Designing an antibody Fv against a DUF2007 domain-containing protein

The site on this Bacteroidota protein mixes hydrophobic side chains, charged groups and exposed strand backbone. A binder has to cover the greasy surface while supplying partners for the polar groups it buries. All structures and outcomes here are computed predictions, and none comes from an assay.

Target sequence: MKDKLVNLVTYRYNHRAEILKDKLEEESIECFVTNASAFGQVIGFRVMVFEKDLEEAMKVYKHIQSLYEDHSTDVLEGPEEEEE

Starting design: VH: QVQLLESGGKLVKPGGSLRLSCAASGFTFSDYVMIWIRQAPGKGLEWISYINLNGSKIIYADSLMGRFTISRDNAKNSLYLQMNSLRTEDTAVYYCARRADISLIYSGYFEEDVHWGQGTLVTVSS VL: DIVMTQSPLSLPVTPGEPASISCRSSQSLQKGNRTPLLEWYLQKPGQSPQLLIYLTKVLDSGVPDRFSGSGSGTDFTLKISRVEAEDAGVYYCMQAFEFPWTFGGGTKVEIK

Here is the predicted structure of the unmutated complex.
Amino acid sequence: MKDKLVNLVTYRYNHRAEILKDKLEEESIECFVTNASAFGQVIGFRVMVFEKDLEEAMKVYKHIQSLYEDHSTDVLEGPEEEEE
Amino acid sequence: QVQLLESGGKLVKPGGSLRLSCAASGFTFSDYVMIWIRQAPGKGLEWISYINLNGSKIIYADSLMGRFTISRDNAKNSLYLQMNSLRTEDTAVYYCARRADISLIYSGYFEEDVHWGQGTLVTVSS
Amino acid sequence: DIVMTQSPLSLPVTPGEPASISCRSSQSLQKGNRTPLLEWYLQKPGQSPQLLIYLTKVLDSGVPDRFSGSGSGTDFTLKISRVEAEDAGVYYCMQAFEFPWTFGGGTKVEIK
Repeated sequence: MKDKLVNLVTYRYNHRAEILKDKLEEESIECFVTNASAFGQVIGFRVMVFEKDLEEAMKVYKHIQSLYEDHSTDVLEGPEEEEE
Repeated sequence: QVQLLESGGKLVKPGGSLRLSCAASGFTFSDYVMIWIRQAPGKGLEWISYINLNGSKIIYADSLMGRFTISRDNAKNSLYLQMNSLRTEDTAVYYCARRADISLIYSGYFEEDVHWGQGTLVTVSS
Repeated sequence: DIVMTQSPLSLPVTPGEPASISCRSSQSLQKGNRTPLLEWYLQKPGQSPQLLIYLTKVLDSGVPDRFSGSGSGTDFTLKISRVEAEDAGVYYCMQAFEFPWTFGGGTKVEIK
């Protein structure tokens, strides 16, 4: 199977994406960070991983989210389950 | 069966005008950014214009601003390039292409989804 | 405008041997922790260009895994681990980091 990129999370703030990226890299999980935009303005920061790594990446993400529970508004778009 | 088909390329004299069309099929046209790229005979690729999903954001290569106009008609699944004040250096094969805008918010899987048309030849010569 | 410089301009290769193509940008293609917006295209003789690699190293669907991309900042590389006859053509890098989007000058890969 060719590896597909999946969106793990879109954060409102870059520093949240940096924290997640750093932790994913510590766990040897490749990740890709891009801007998320609407109407020509950067509104967030998308963290993507390969589908093959999603299960392990979710564990890292959930751990980090447990540390930031009072900052739920930092997430613009959370992880999605695969459909079909 | 994604298809992009450019048309309208022909021989024109310097100073003339020409309108290129790009007909899209096999996908939801309004979900994609559209671009024009050209390639002079025996030369490399040059990006020339960009138009977003609804046409609210349009960008041109600096040297072409003011002479060319990109537009799209999502109801007709069509992209256009109006070329005015043509010069011999505009001689090229003109390609339309679609692509996903990676900077937009997506859910689920992401792929770049780039497809190019076959190209249409514009020749500007006396 | 970001200038993209490719080397070599021409690359004759024996089938089964590796190939490596360099692309350098006049300024960084990434801001902070974001992935560089660098793409690779192949134009086979008589065909339109086709995407091979985006986000510096992500293979497009259907691209064989003998292709790989790497790099950061201003220095990027496309590698083919074992060249096949169907890989002949002109390879272009392109930056999608800022407008105007710009291509490298191309590298012609010829099979000897």

Numbering is sequential along each chain. Binder residues are marked heavy or light, and unmarked residues belong to the target. At the start, heavy CDR3 hydrogen-bonds to L5, N7, S37 and R46, light CDR1 pairs with the backbone of V33, and light CDR2 lies over F32. Each candidate is made from, and compared with, the best design so far, called the working design.

1. What does light N33V do to the starting design? Result: It is predicted to be harmless, with no net gain. The asparagine touches E18 and K21, and valine also reaches N14, A17 and target V33. However, light R34 loses contact with target V33 and T34, and heavy S107 loses its hydrogen bond to E80, so gains and losses may cancel. The change is not kept.

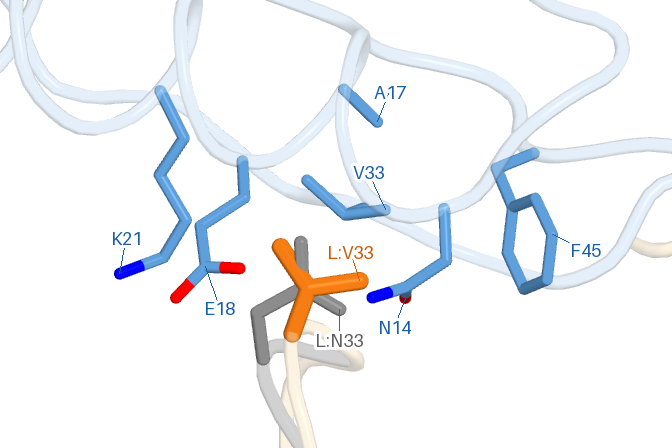
Light N33V near target N14, A17, E18, K21 and V33, with the old side chain gray, the new one orange and target residues blue. Each close-up shows one of several predicted models, with close polar atoms joined by dashes; the text follows the consensus of the predictions, so the two can differ.

2. How does heavy S103R + heavy F110L fare? Result: The pair is predicted to be very damaging. In the working design, heavy S103 pairs backbone to backbone with S37, while heavy F110 does so with L5 and rests its ring against L5 and M48. The candidate cannot be placed reliably, and this comparison cannot divide the blame.

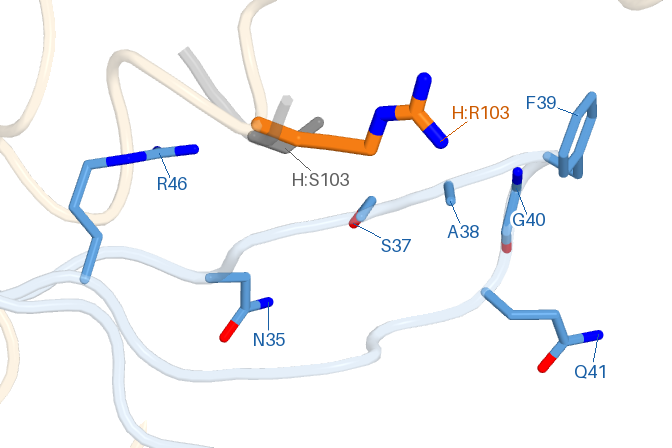
Heavy S103R, laid onto the earlier pose, near target N35, S37 and R46.

3. What about heavy S103R alone? Result: It is predicted to be harmful, and the binding position is again uncertain. A long cation may crowd the backbone pairing with S37 or repel nearby R46. The loss is smaller than the pair's, suggesting that heavy F110L adds harm of its own.

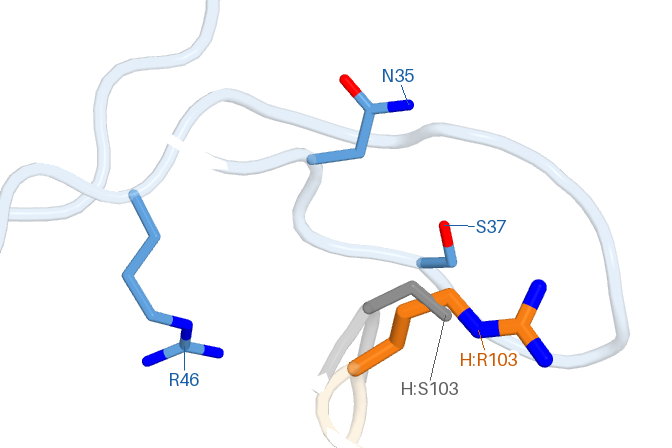
Heavy S103R beside target N35, S37 and R46.

4. What follows from heavy I102H + heavy L104Q + light K57R + light V58W? Result: The set is predicted to be severely harmful. Both original heavy residues bond to R46 through their backbones. Light K57 forms a salt bridge with E30, and light V58 sits against L5, F32 and F50. Tryptophan may overfill that patch, but no dependable complex emerges and no change is isolated.

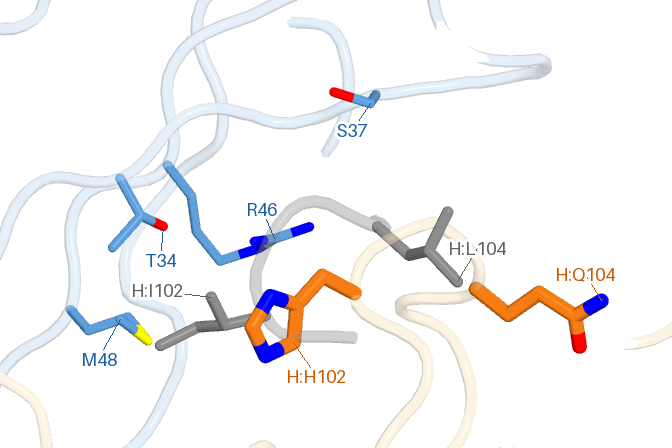
Heavy I102H + heavy L104Q, laid onto the earlier pose, near target T34, S37, R46 and M48.

5. What is the effect of heavy I105D + heavy F110W + heavy E111Q + light N33W? Result: The combination is predicted to be tolerated, leaving the design about level. Heavy D105 gives up isoleucine's contacts with A36 and I43, and heavy Q111 loses a faint touch on K4. Heavy W110 meets L5 and T34 without the backbone bond to L5. Light W33 leaves E18 and K21 for S28, I29 and E30. The binder sits differently, so this says little about fit in the original pose. Nothing is kept.

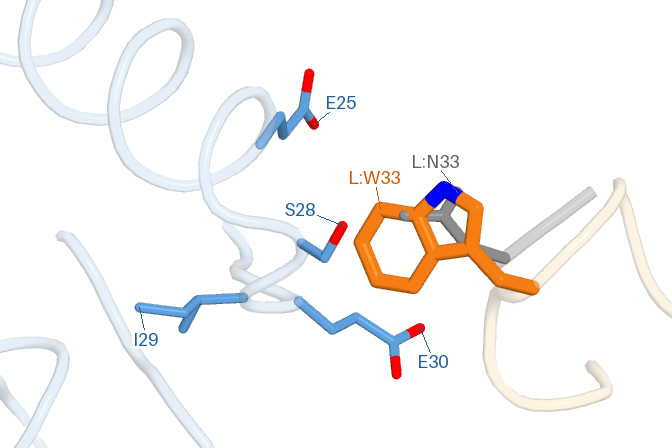
Light N33W near target E25, S28, I29 and E30, with the old binder laid onto the new pose.

6. How does light K57N compare with the working design? Result: This single change is predicted to be highly damaging, and no reliable pose remains. Lysine pairs its charge with E30 and lays its long chain against F32. Short, neutral asparagine probably does neither job.

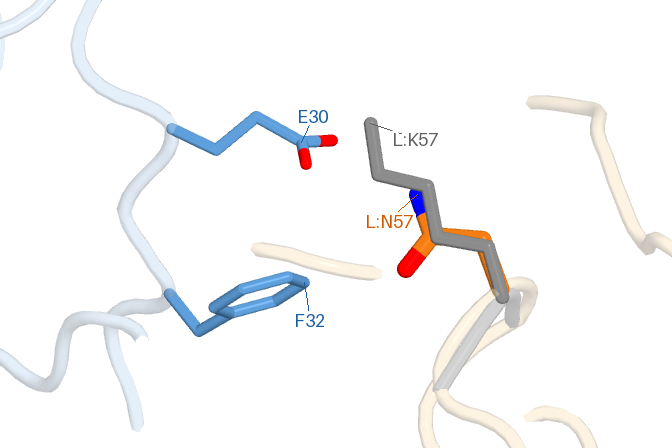
Light K57N, laid onto the earlier pose, beside target E30 and F32.

7. What comes of heavy G108R + heavy Y109F + light T35E + light K57Q? Result: Together they are predicted to be very harmful. Heavy G108 makes backbone bonds to N7 and E80, heavy Y109 hydrogen-bonds to E51, and light T35 grips the backbone of target V33. The changes remove the tyrosine and threonine hydroxyls along with the charge facing E30. Any of these losses could contribute, and the candidate's placement is too uncertain to say more.

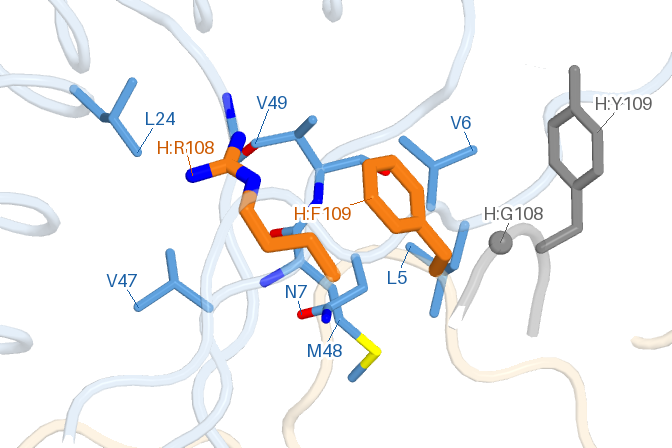
Heavy Y109F + heavy G108R, laid onto the earlier pose, with target L5, V6, N7 and M48.

8. What happens with heavy S107F + heavy Y109L + light Y54L + light V58A? Result: The group is predicted to be strongly damaging and yields no trustworthy arrangement. It removes the hydroxyls that could bond to E80 and E51, replaces a framework tyrosine that grazes L5, and shrinks the side chain covering L5, F32 and F50. Polar and hydrophobic losses plausibly add up.

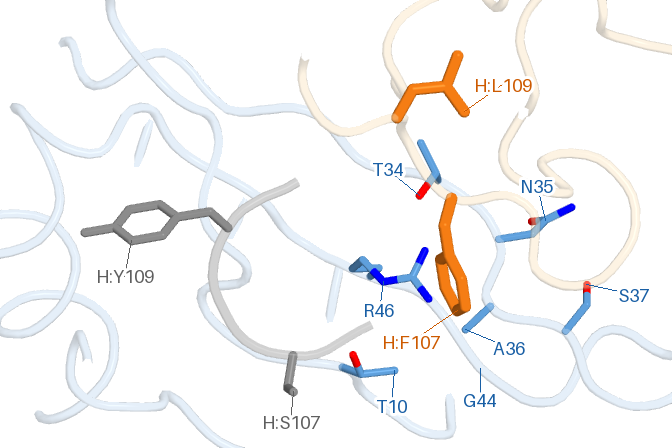
Heavy S107F + heavy Y109L, laid onto the earlier pose, with target T34, N35, S37 and R46.

9. How does heavy I102Y + heavy Y106T + heavy G108Y + light R34V fare? Result: The set is predicted to be advantageous and becomes the working design. Heavy Y102 keeps the backbone bond to R46, and heavy T106 trades a bond to N7 for one to E77. Heavy Y108 still pairs with N7 and now covers V6, which glycine cannot, though its bond to E80 goes. Light V34 keeps target V33 but gives up T34, N35 and F45. Heavy I105 also leaves A36 and I43, and heavy S107 loses its bond to E80. The added cover on V6 may help, but the credit belongs to the group.

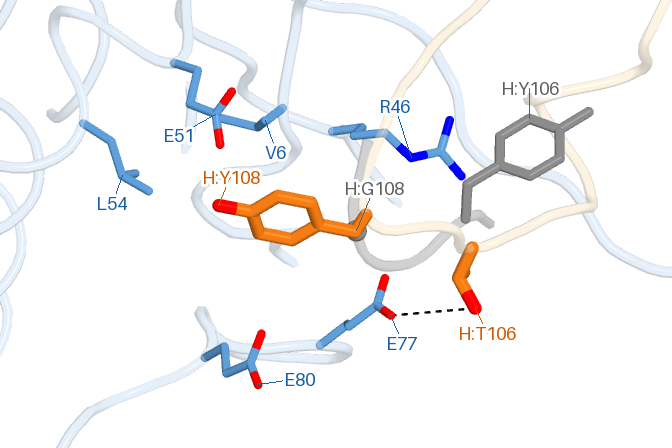
Heavy G108Y + heavy Y106T near target V6, E51, E77 and E80.

10. What does light D60Y do? Result: It is predicted to be harmful. The aspartate has no lasting contact with the target, whereas the new residue makes a backbone hydrogen bond to K2. These contacts do not explain the loss.

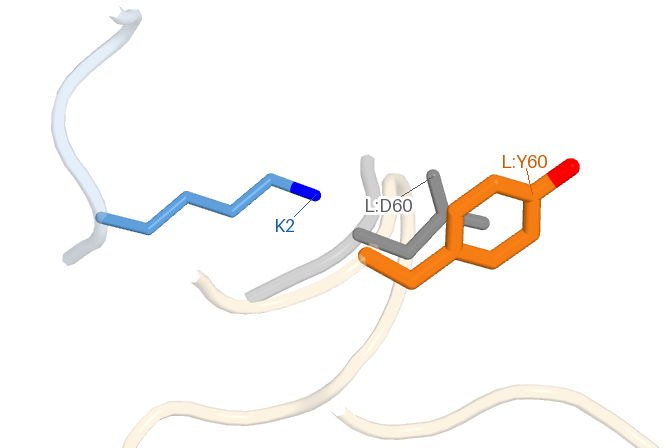
Light D60Y beside target K2.

11. What is the outcome of light V58Y? Result: Tyrosine is predicted to be very damaging, leaving the pose unresolved. Valine nestles against L5, F32 and F50, where a large ring with a polar tip may not fit.

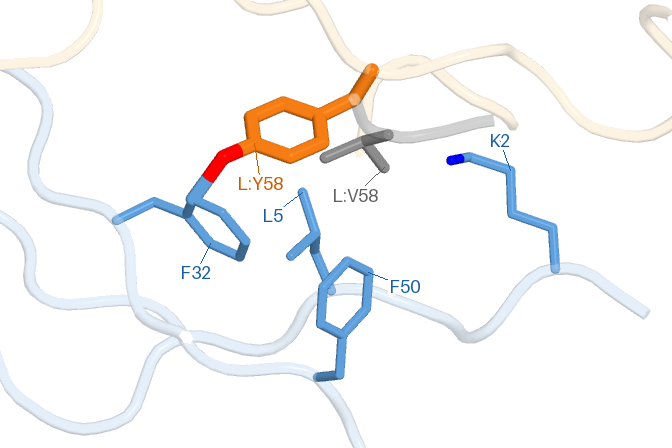
Light V58Y near target K2, L5, F32 and F50.

12. And light V58L? Result: Leucine is also predicted to be severely harmful, with no convincing placement. It is hydrophobic and only one carbon larger, but branches farther from the backbone. The patch formed by L5, F32 and F50 therefore seems to select for valine's compact shape.

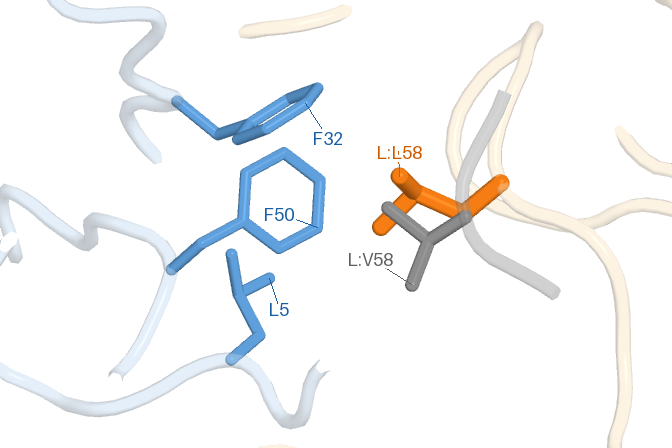
Light V58L against target L5, F32 and F50.

13. What does light T35K bring? Result: The change is predicted to be highly damaging, and the complex becomes uncertain. Threonine touches F32 and bonds to the backbone of target V33 through both its own backbone and its hydroxyl. Lysine probably cannot reproduce that short-range grip.

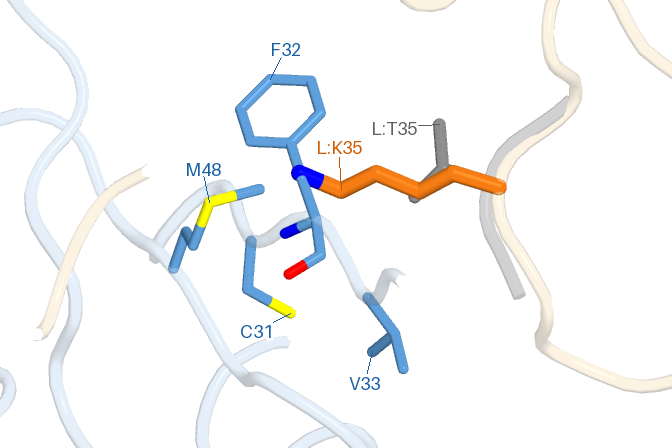
Light T35K, laid onto the earlier pose, near target C31, F32, V33 and M48.

14. How does heavy L104I compare? Result: It is predicted to be harmless but no improvement, and is not kept. Leucine rests against S37 and A38, while isoleucine only brushes S37 and R46. Close packing here seems to contribute little.

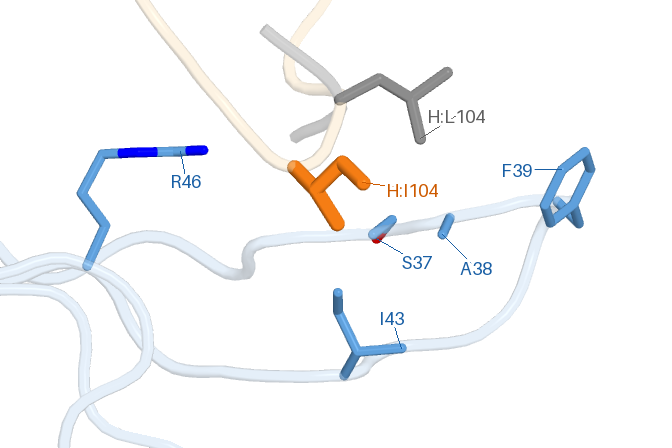
Heavy L104I near target S37, A38 and R46.

15. What does light N33V do in the present working design? Result: This time it is predicted to be helpful, and it is carried forward. Asparagine touches E18 and hydrogen-bonds to N14 and K21. Valine gives up those bonds but lies against A17, E18, K21 and target V33, which light V34 stops touching. A small hydrophobic group likely suits A17 and the carbon chains of the charged residues. The contrast with candidate 1 may arise because light R34 has already been replaced, though the heavy chain differs too.

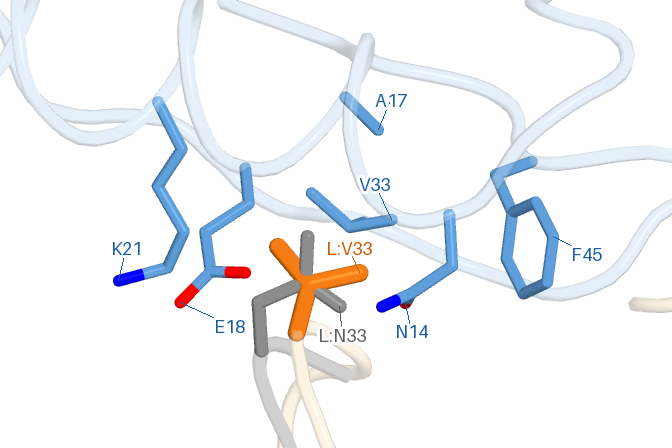
Light N33V among target N14, A17, E18, K21 and V33.

16. What follows from heavy L104S + light V33F + light T35W + light V58M? Result: The combination is predicted to be very harmful. Heavy S104 gains a backbone bond to R46, but light F33 only skims E18. Light W35 keeps backbone pairing with target V33 and adds contacts with F32 and T34, yet lacks the hydroxyl bond. Light M58 holds F32 and F50 but loses L5. The binder shifts, bringing heavy K57 and heavy I59 to F39 and light K31 to N35. Meanwhile heavy Y108 leaves V6, heavy Y109 loses its bond to E51 and heavy F110 its bond to L5. The bulkier light residues may lever the interface out of register.

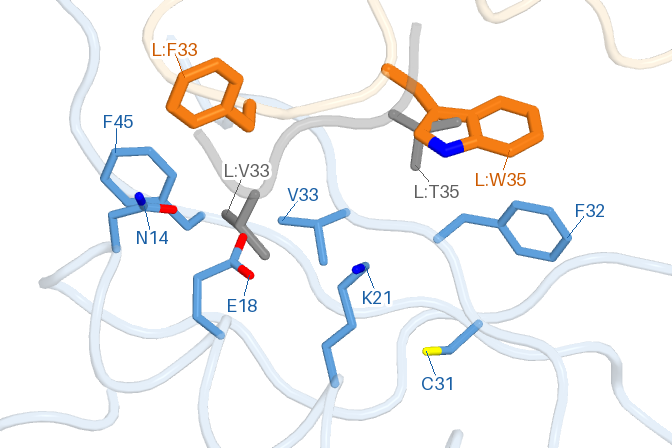
Light T35W + light V33F near target E18, K21, F32 and V33.

17. What is the effect of heavy T106W + light V34S + light T35V + light L55Y? Result: The set is predicted to be strongly damaging, with no credible pose. Heavy T106 has no persistent contact by now, while light V34 touches F45 and light L55 touches F32. Light V35 mimics threonine's shape but lacks the hydroxyl that bonds to target V33. That is a plausible cause, although the other changes may share the blame.

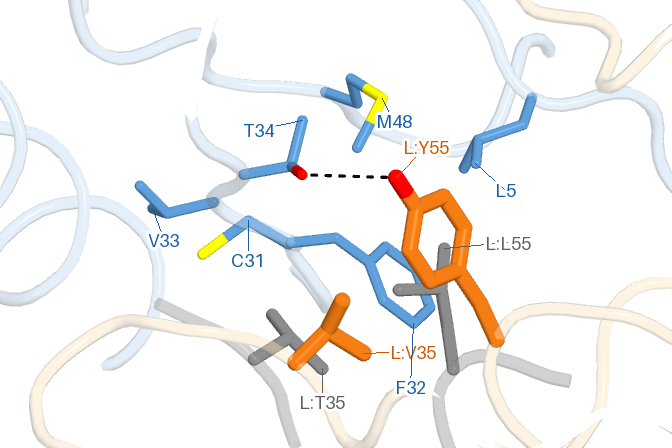
Light L55Y + light T35V near target L5, F32, V33 and T34.

18. How does heavy L53P + light F97L fare? Result: The pair is predicted to be advantageous and is kept. Neither position, in heavy CDR2 or light CDR3, holds a contact with the target before or after, though light L55 gains one with T34. The effect may be indirect, through loop shape, and the contacts do not settle it.

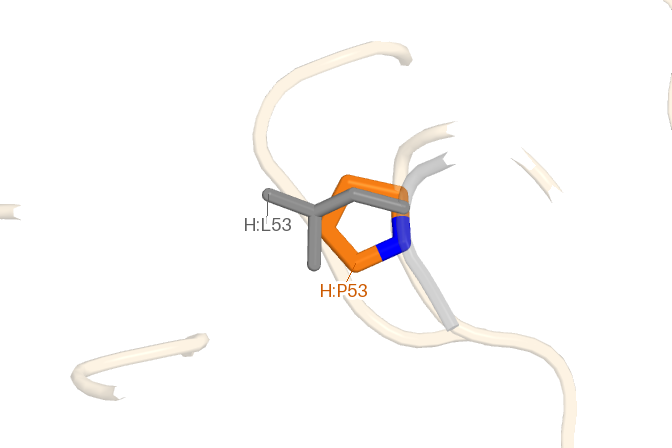
Heavy L53P, with no target residue close enough to be drawn.

Candidate 18 is the best design overall. It is predicted to be far better than the start, and its interface is modelled with confidence. It carries heavy L53P + heavy I102Y + heavy Y106T + heavy G108Y + light N33V + light R34V + light F97L.

Final design: VH: QVQLLESGGKLVKPGGSLRLSCAASGFTFSDYVMIWIRQAPGKGLEWISYINPNGSKIIYADSLMGRFTISRDNAKNSLYLQMNSLRTEDTAVYYCARRADYSLITSYYFEEDVHWGQGTLVTVSS VL: DIVMTQSPLSLPVTPGEPASISCRSSQSLQKGVVTPLLEWYLQKPGQSPQLLIYLTKVLDSGVPDRFSGSGSGTDFTLKISRVEAEDAGVYYCMQALEFPWTFGGGTKVEIK

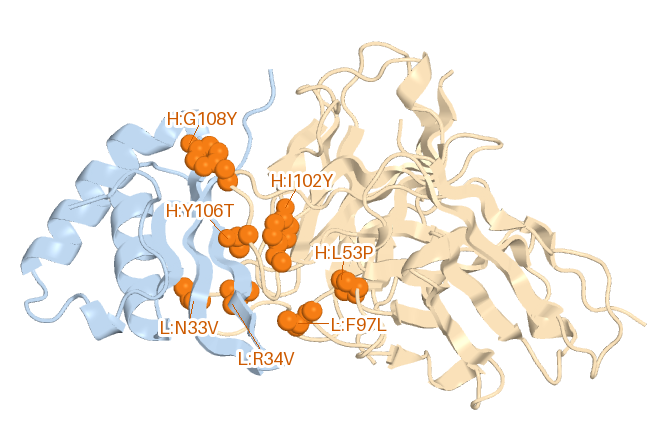
The final complex, with the target pale blue, the binder pale orange and side chains that differ from the start as orange spheres.

On the light chain, the predictions favor compact valine at 58 against L5, F32 and F50, lysine at 57 for E30, and threonine at 35 for the backbone of target V33. Light L55 helps cover F32. In the improved background, valine at light 33 suits the helix around A17, with light V34 beside it on F45.

On the heavy chain, the favored design has aromatics at 108 to 110. Heavy Y108 and heavy Y109 cover V6 and hydrogen-bond to E51, while heavy F110 pairs with the backbone of L5 and lies against T34 and M48. Heavy Y102 bonds to R46 through its backbone, heavy S103 touches S37, and heavy E111 forms a salt bridge with K4. Heavy 104 accepts leucine or isoleucine.

The predictions argue against enlarging light V58, removing the charge of light K57 or the hydroxyl of light T35, and placing arginine at heavy 103 or tyrosine at light 60.